User: How does this 93-residue minibinder sit on its target, a bacterial RelE/ParE family toxin from a type II toxin-antitoxin system?

Starting design: DIERLVRRLERLLRRNGVRGIPLNFDVDEDEDDEDREEERALAILRMRVDLYRRIYRRARRVIRDPRARRRLFRELAPILRDLFRAIRRAYRQ

Target: MKLVIAEPAARDLAAIVDYVALDDPVAAERVFRGIVQAAERLTDFPALGHPGRHPETRELNLAGLPYLIVYQVGAGAVTILAVFHTSRDLVRALRDRMQKGS

In silico complex, binder last:
Amino acid sequence: MKLVIAEPAARDLAAIVDYVALDDPVAAERVFRGIVQAAERLTDFPALGHPGRHPETRELNLAGLPYLIVYQVGAGAVTILAVFHTSRDLVRALRDRMQKGS
Amino acid sequence: DIERLVRRLERLLRRNGVRGIPLNFDVDEDEDDEDREEERALAILRMRVDLYRRIYRRARRVIRDPRARRRLFRELAPILRDLFRAIRRAYRQ
């Protein structure tokens, strides 16, 4: 399966990298790599996460990192829709993201 | 526009004593496949992360004060955001 990063999720990743790099640029690389590796595993194991809060989505909590990947499984591709820090109000964050539409 | 942002970045780095960071971005090779376009977003993010890492390695050597390094990275972030947005747009034309 292919891994697809939706534009909003790419913006999420960029913001995470920028934020972490302010305090620890080495940690920014580790965080980025950890998120990407988790996302890549979803192409082999798309059921690894759990059914998401939003219809037709799934969510994966990352081990060892405070992030949640929101994704969708299609015919031949896993699409990353969002990456949220788990300290956020995830119900509200996801609702706001999905109401912005496609 | 990319060229202007690269010059801003070079000026900021030089002003802080950080030199020798390669700033060429190889971005125009396979744009005709829409699936390839979405994979390109990840490649561009990787370029951004790698650039942060390279700048930090050099900055640790020449800027001993952690507050000064943090200030540099605070100034870098908006330039890099604009730069990588411009690089992304160049792919999408």

Advisor: Mostly through its second helix. Binder L42, L45 and V49 cover a hydrophobic patch that includes target L13, V17, F32 and V36, while binder Y52 hydrogen-bonds to target D18. Binder R48 and R53 form salt bridges with target D18 and E29, and the third helix adds bridges from R70 to target D23 and from R88 to target E7. All structures and binding effects here are computed, not measured, and may be mistaken.

User: Is the binder's L42I variant stronger or weaker than the starting design?

Advisor: Neither; it is predicted to be about on par. Isoleucine keeps leucine's contact with target V36 and trades F32 for I5, plausibly an even hydrophobic exchange. The starting design remains the current lead.

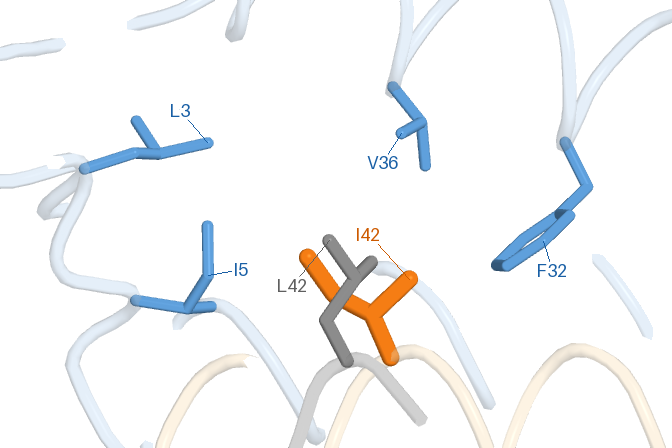
L42I beside target L3, I5, F32 and V36, with the old side chain gray, the new one orange and target residues blue. The close-ups each come from a single predicted structure, whose polar contacts are dashed; the text goes by what most predictions agree on, which may be fewer bonds.

User: Do A41I and V49I together tighten or loosen the complex?

Advisor: They tighten the modelled complex, and both carry forward. I49 puts a larger hydrophobic side chain against the same target V17, E29 and F32, while I41 only grazes target I5 and A10. Binder E38 also gains a hydrogen bond to the target's I5 backbone. Neither substitution can be credited alone.

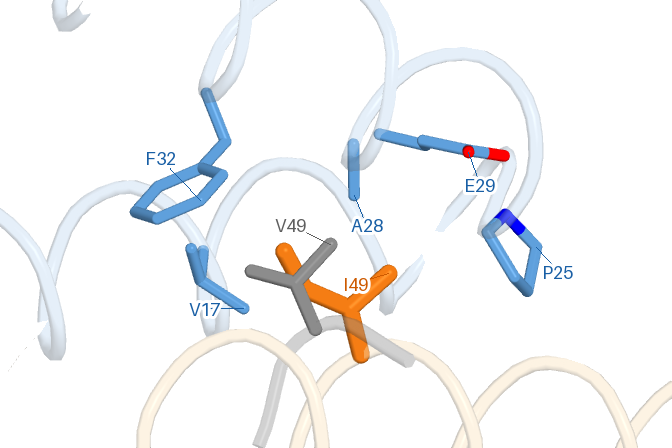
V49I among target V17, P25, A28, E29 and F32.

User: Is R48P worse at binding than the current lead?

Advisor: Yes, it is predicted to be worse. Proline contacts target V17 but gives up the salt bridge to D18, and binder Y52 loses its hydrogen bond there too. Proline may also strain the helix.

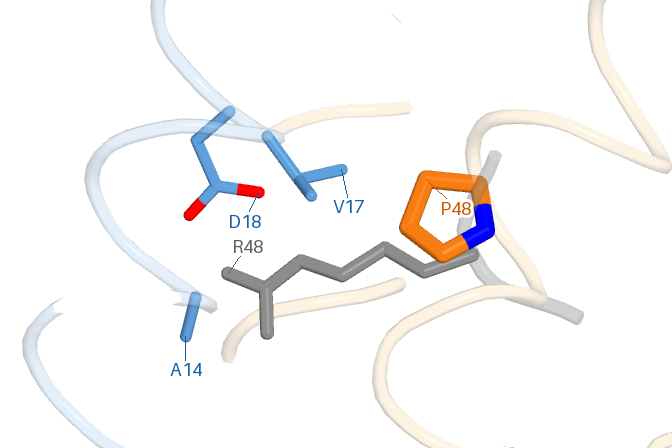
R48P near target A14, V17 and D18.

User: Does R48M cost any binding?

Advisor: Yes, a great deal of predicted binding. Methionine is long like arginine but has no charge to pair with target D18. The variant cannot be placed reliably on the target, so its contacts are unknown.

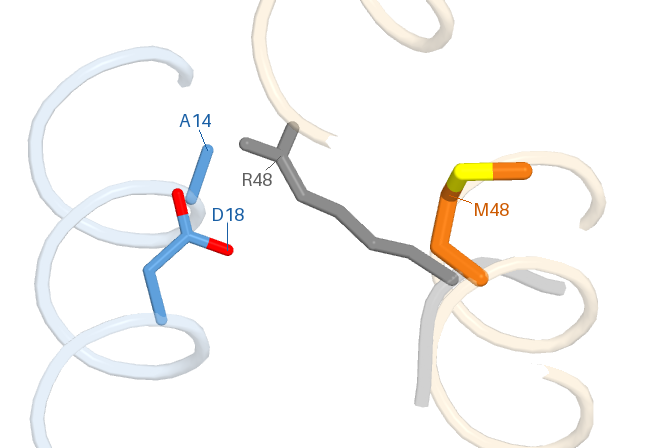
R48M laid onto the earlier design's pose, near target A14 and D18.

User: Does R53K give the target a stronger partner?

Advisor: Yes, a stronger predicted partner, which becomes the current lead. Lysine keeps arginine's contact with target P25 and its salt bridge to E29, and now also rests against E29. Binder Y52 reaches P25 as well, so the slimmer side chain may allow a closer fit.

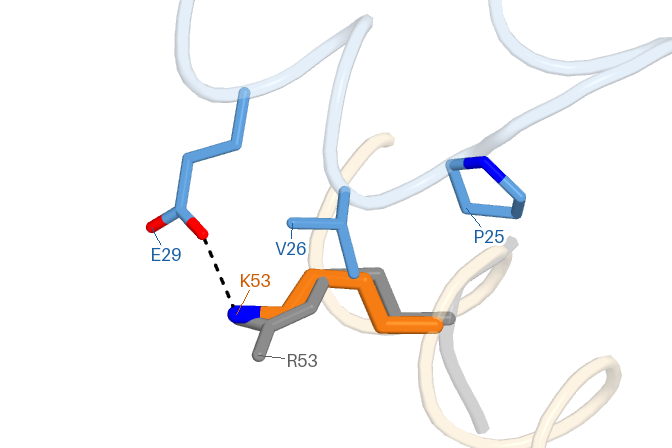
R53K beside target P25, V26 and E29.

User: On this lead, is L42I stronger or weaker?

Advisor: Neither, in the prediction, so L42 stays. Both isomers touch target I5, F32 and V36, suggesting that this patch accepts either shape.

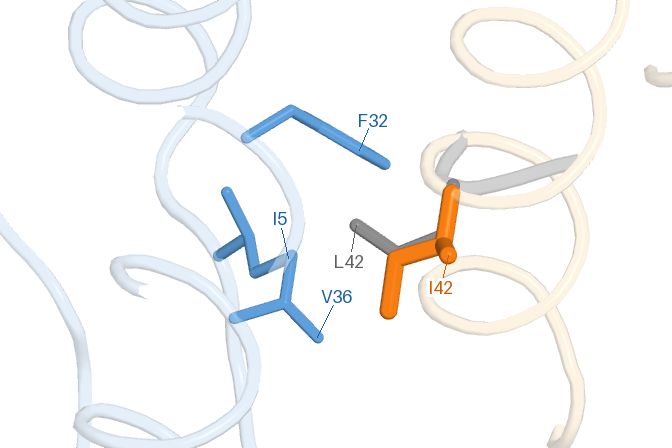
L42I against target I5, F32 and V36.

User: Does A77V tighten or loosen the complex?

Advisor: It tightens the computed complex and joins the current lead. Alanine at this third-helix position hardly reaches target D18, whereas valine lies against both D18 and L22. Its extra methyl groups probably fill a gap.

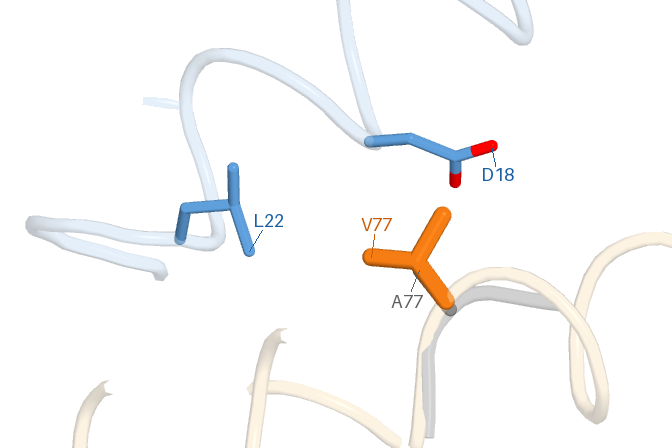
A77V beside target D18 and L22.

User: Is R48I worse than the current lead?

Advisor: Yes, it is predicted to be far worse. Isoleucine cannot replace the salt bridge to target D18, and no dependable bound arrangement emerges to explain more.

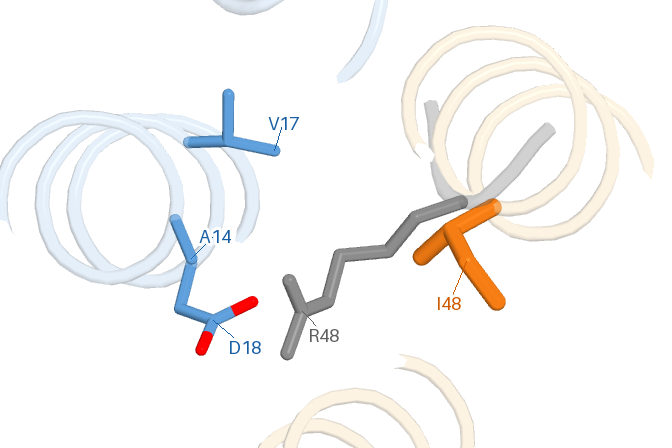
R48I laid onto the earlier design's pose, near target A14, V17 and D18.

User: Does combining L42I with F73L cost anything?

Advisor: No, predicted binding holds, but neither is adopted. I42 keeps leucine's target neighbours. On the third helix, L73 retains phenylalanine's contact with target L22 and loses P25, which other binder residues still cover.

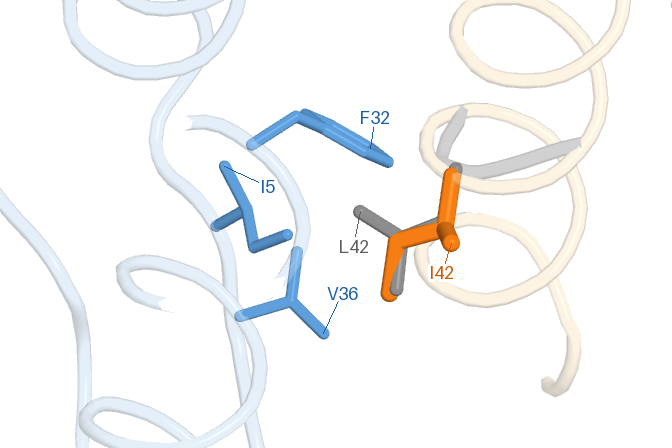
L42I with target I5, F32 and V36.

User: Does Y56H make a stronger partner?

Advisor: No, an equivalent one in the model, so Y56 stays. Either ring rests on target P25 from the second helix, apparently doing the same job.

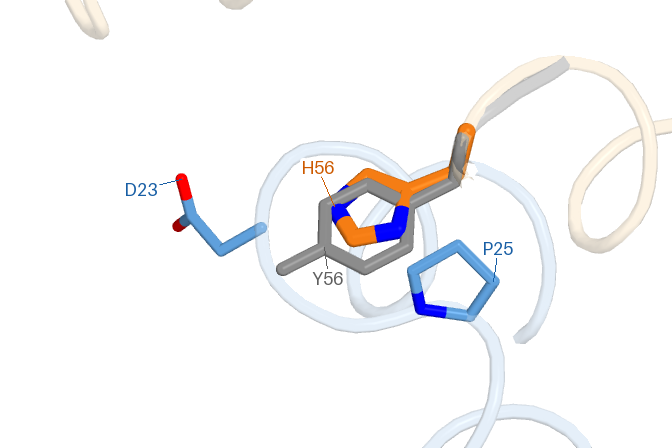
Y56H near target D23 and P25.

User: Is R74I a stronger or weaker binder?

Advisor: Neither; it is expected to match the current lead, which stands. Arginine and isoleucine both merely brush target L22, so this third-helix position seems to contribute little.

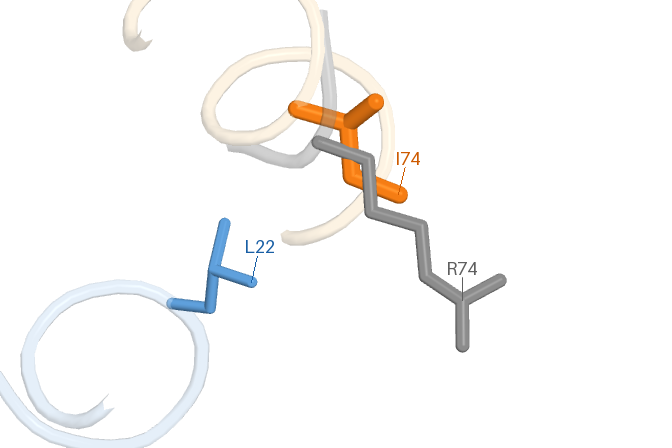
R74I near target L22.

User: Do R46L and Y56H together tighten or loosen the complex?

Advisor: Neither; the modelled complex is about as tight, and the pair is left behind. Binder R46 has no consistent target contact in the current lead, while L46 meets target F32. H56 keeps the contact with target P25. The added packing brings no evident gain in this combination.

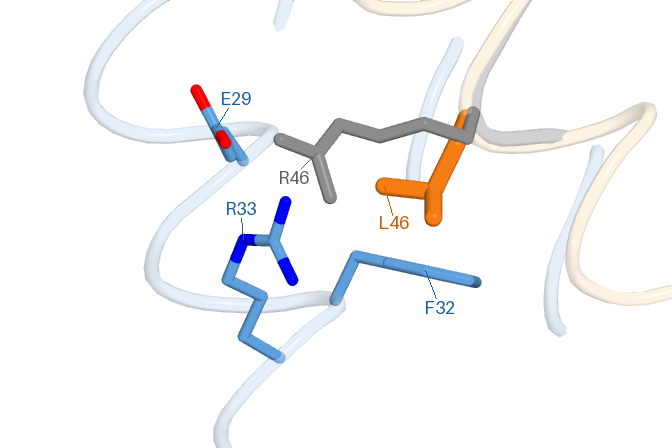
R46L near target E29, F32 and R33.

User: Is R48Y worse at binding?

Advisor: Yes, far worse by prediction. Tyrosine touches target V17 and hydrogen-bonds to D18, but the salt bridge is gone. Binder E38 also loses its hydrogen bond to target I5, and binder L42 leaves target F32. A neutral hydrogen bond seems a poor substitute for the charge pair.

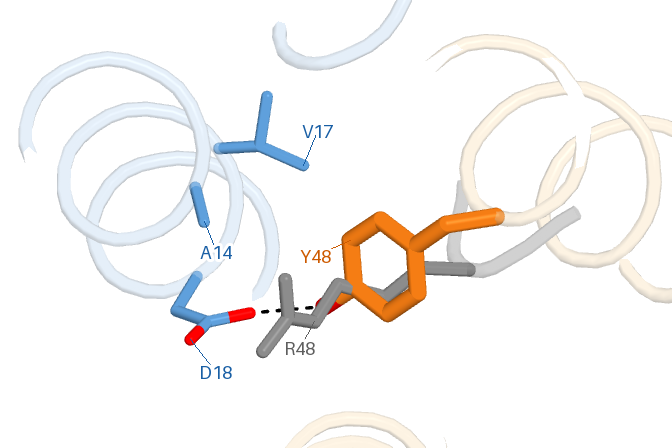
R48Y beside target A14, V17 and D18.

User: Does R74W cost any binding?

Advisor: No, computed binding holds, and R74 stays. Tryptophan makes fuller contact with target L22 than arginine does, without apparent benefit, which fits a tolerant position at the interface's edge.

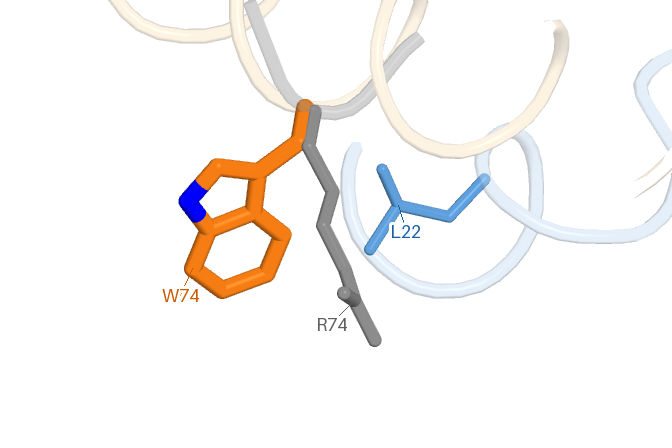
R74W beside target L22.

User: Does I49L give the target a stronger partner?

Advisor: No, a weaker predicted one. Leucine keeps target V17, E29 and F32 and adds A28, but binder Y52 loses target P25 and binder F73 loses target L22. The different branching may shift the surrounding packing.

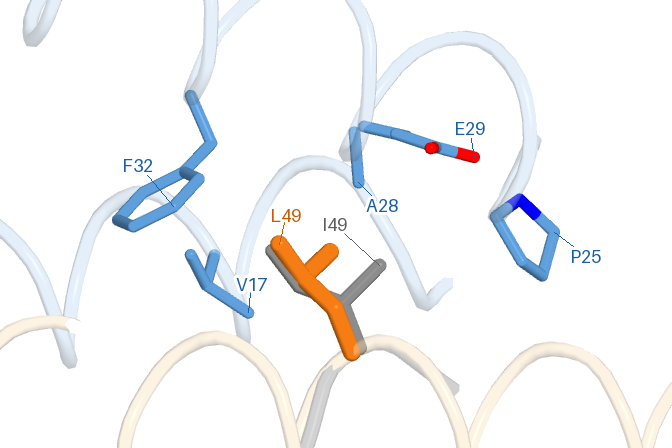
I49L among target V17, P25, A28, E29 and F32.

User: Is I49R with R70Q stronger or weaker than the current lead?

Advisor: Far weaker, in the model. R49 trades target V17 for A28 and brings a charge into a largely hydrophobic patch, while Q70 gives up the salt bridge to target D23. Either could hurt, and this round cannot separate them.

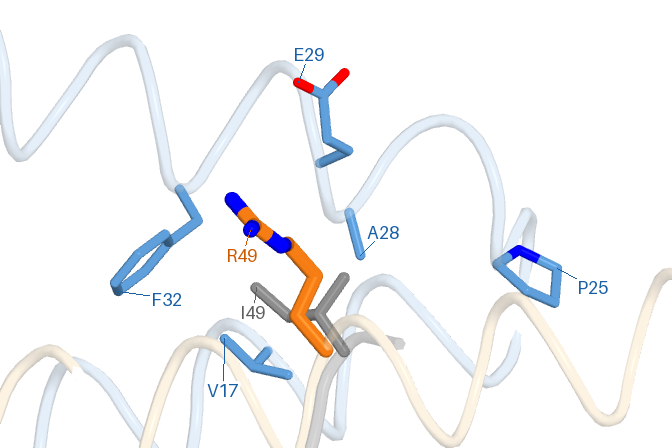
I49R with target V17, P25, A28, E29 and F32.

User: Does E38D tighten or loosen the complex?

Advisor: Neither, by prediction, so E38 stays. The shorter aspartate still meets L3 and I5 on the target's strand, but loses V4 and the hydrogen bond to the I5 backbone. That bond therefore appears dispensable.

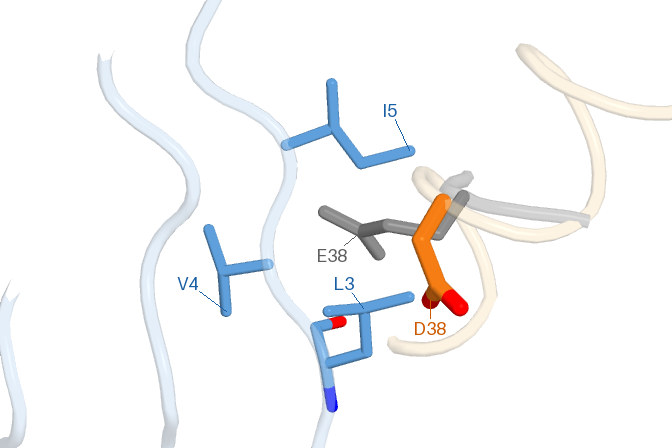
E38D beside target L3, V4 and I5.

User: Is R48D with Y56L worse at binding?

Advisor: Yes, it is predicted to be far worse. D48 replaces the salt bridge with a negative charge close to target D18, while L56 still touches target P25. Repulsion is the likelier cause, given the other rounds at position 48, though neither substitution is isolated.

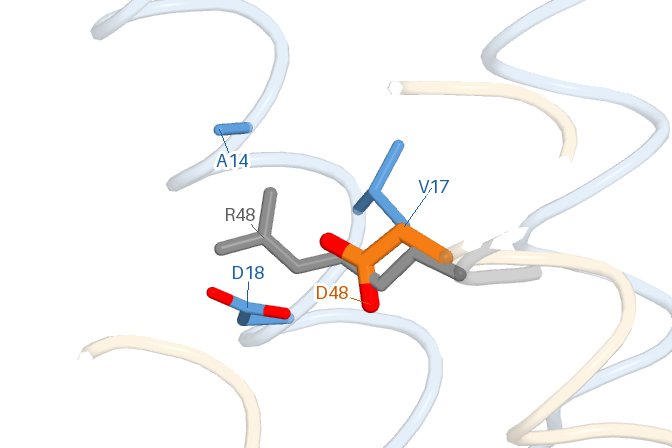
R48D near target A14, V17 and D18.

User: Does F73W cost anything?

Advisor: Yes, predicted binding drops. Tryptophan keeps target L22 and P25 and adds packing and a backbone hydrogen bond at A21, but binder R70 loses its salt bridge to target D23. Making room for the larger ring may cost more than the new contacts return.

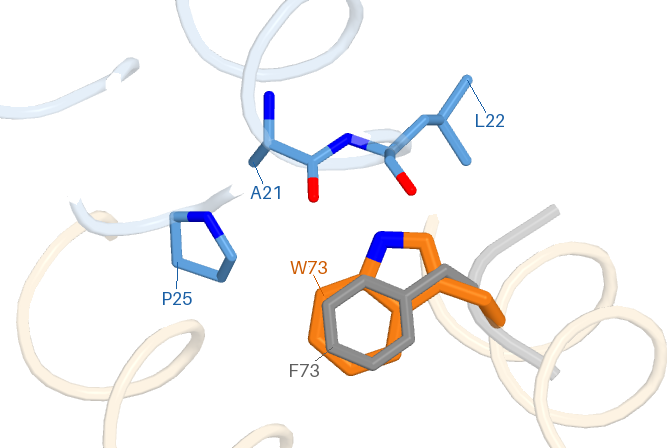
F73W beside target A21, L22 and P25.

User: Which design comes out best overall?

Advisor: The one carrying A41I, V49I, R53K and A77V. It is predicted to bind far better than the start, with a confidently modelled interface.

Final design: DIERLVRRLERLLRRNGVRGIPLNFDVDEDEDDEDREEERILAILRMRIDLYKRIYRRARRVIRDPRARRRLFRELVPILRDLFRAIRRAYRQ

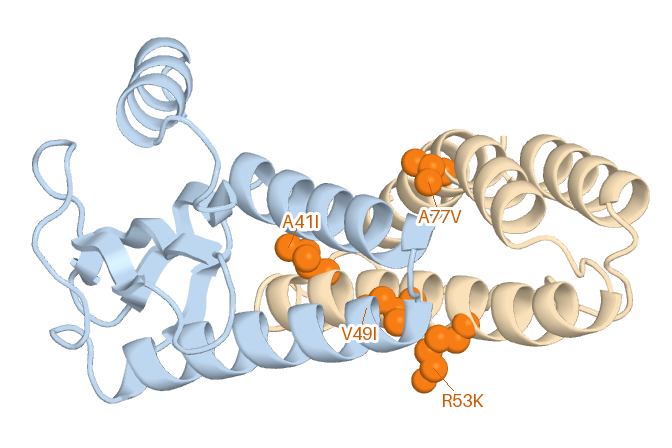
The final complex, with the target pale blue, the binder pale orange and side chains that differ from the start as orange spheres.

User: What does this target want from a binder?

Advisor: Most clearly, the predictions favor arginine at binder position 48, paired with target D18 and flanked by binder Y52. They favor hydrophobic side chains at 42, 45 and 49 over the patch around target F32: leucine or isoleucine serves at 42, but 49 prefers isoleucine to leucine. They also favor lysine at 53, facing target E29, and valine at 77, against target D18 and L22.

Binder positions 38, 46, 56 and 74 appear more forgiving. The predictions argue against neutral or acidic residues at 48 and tryptophan at 73. Less certainly, they argue against putting a charge at 49 or losing the bridge from binder R70 to target D23.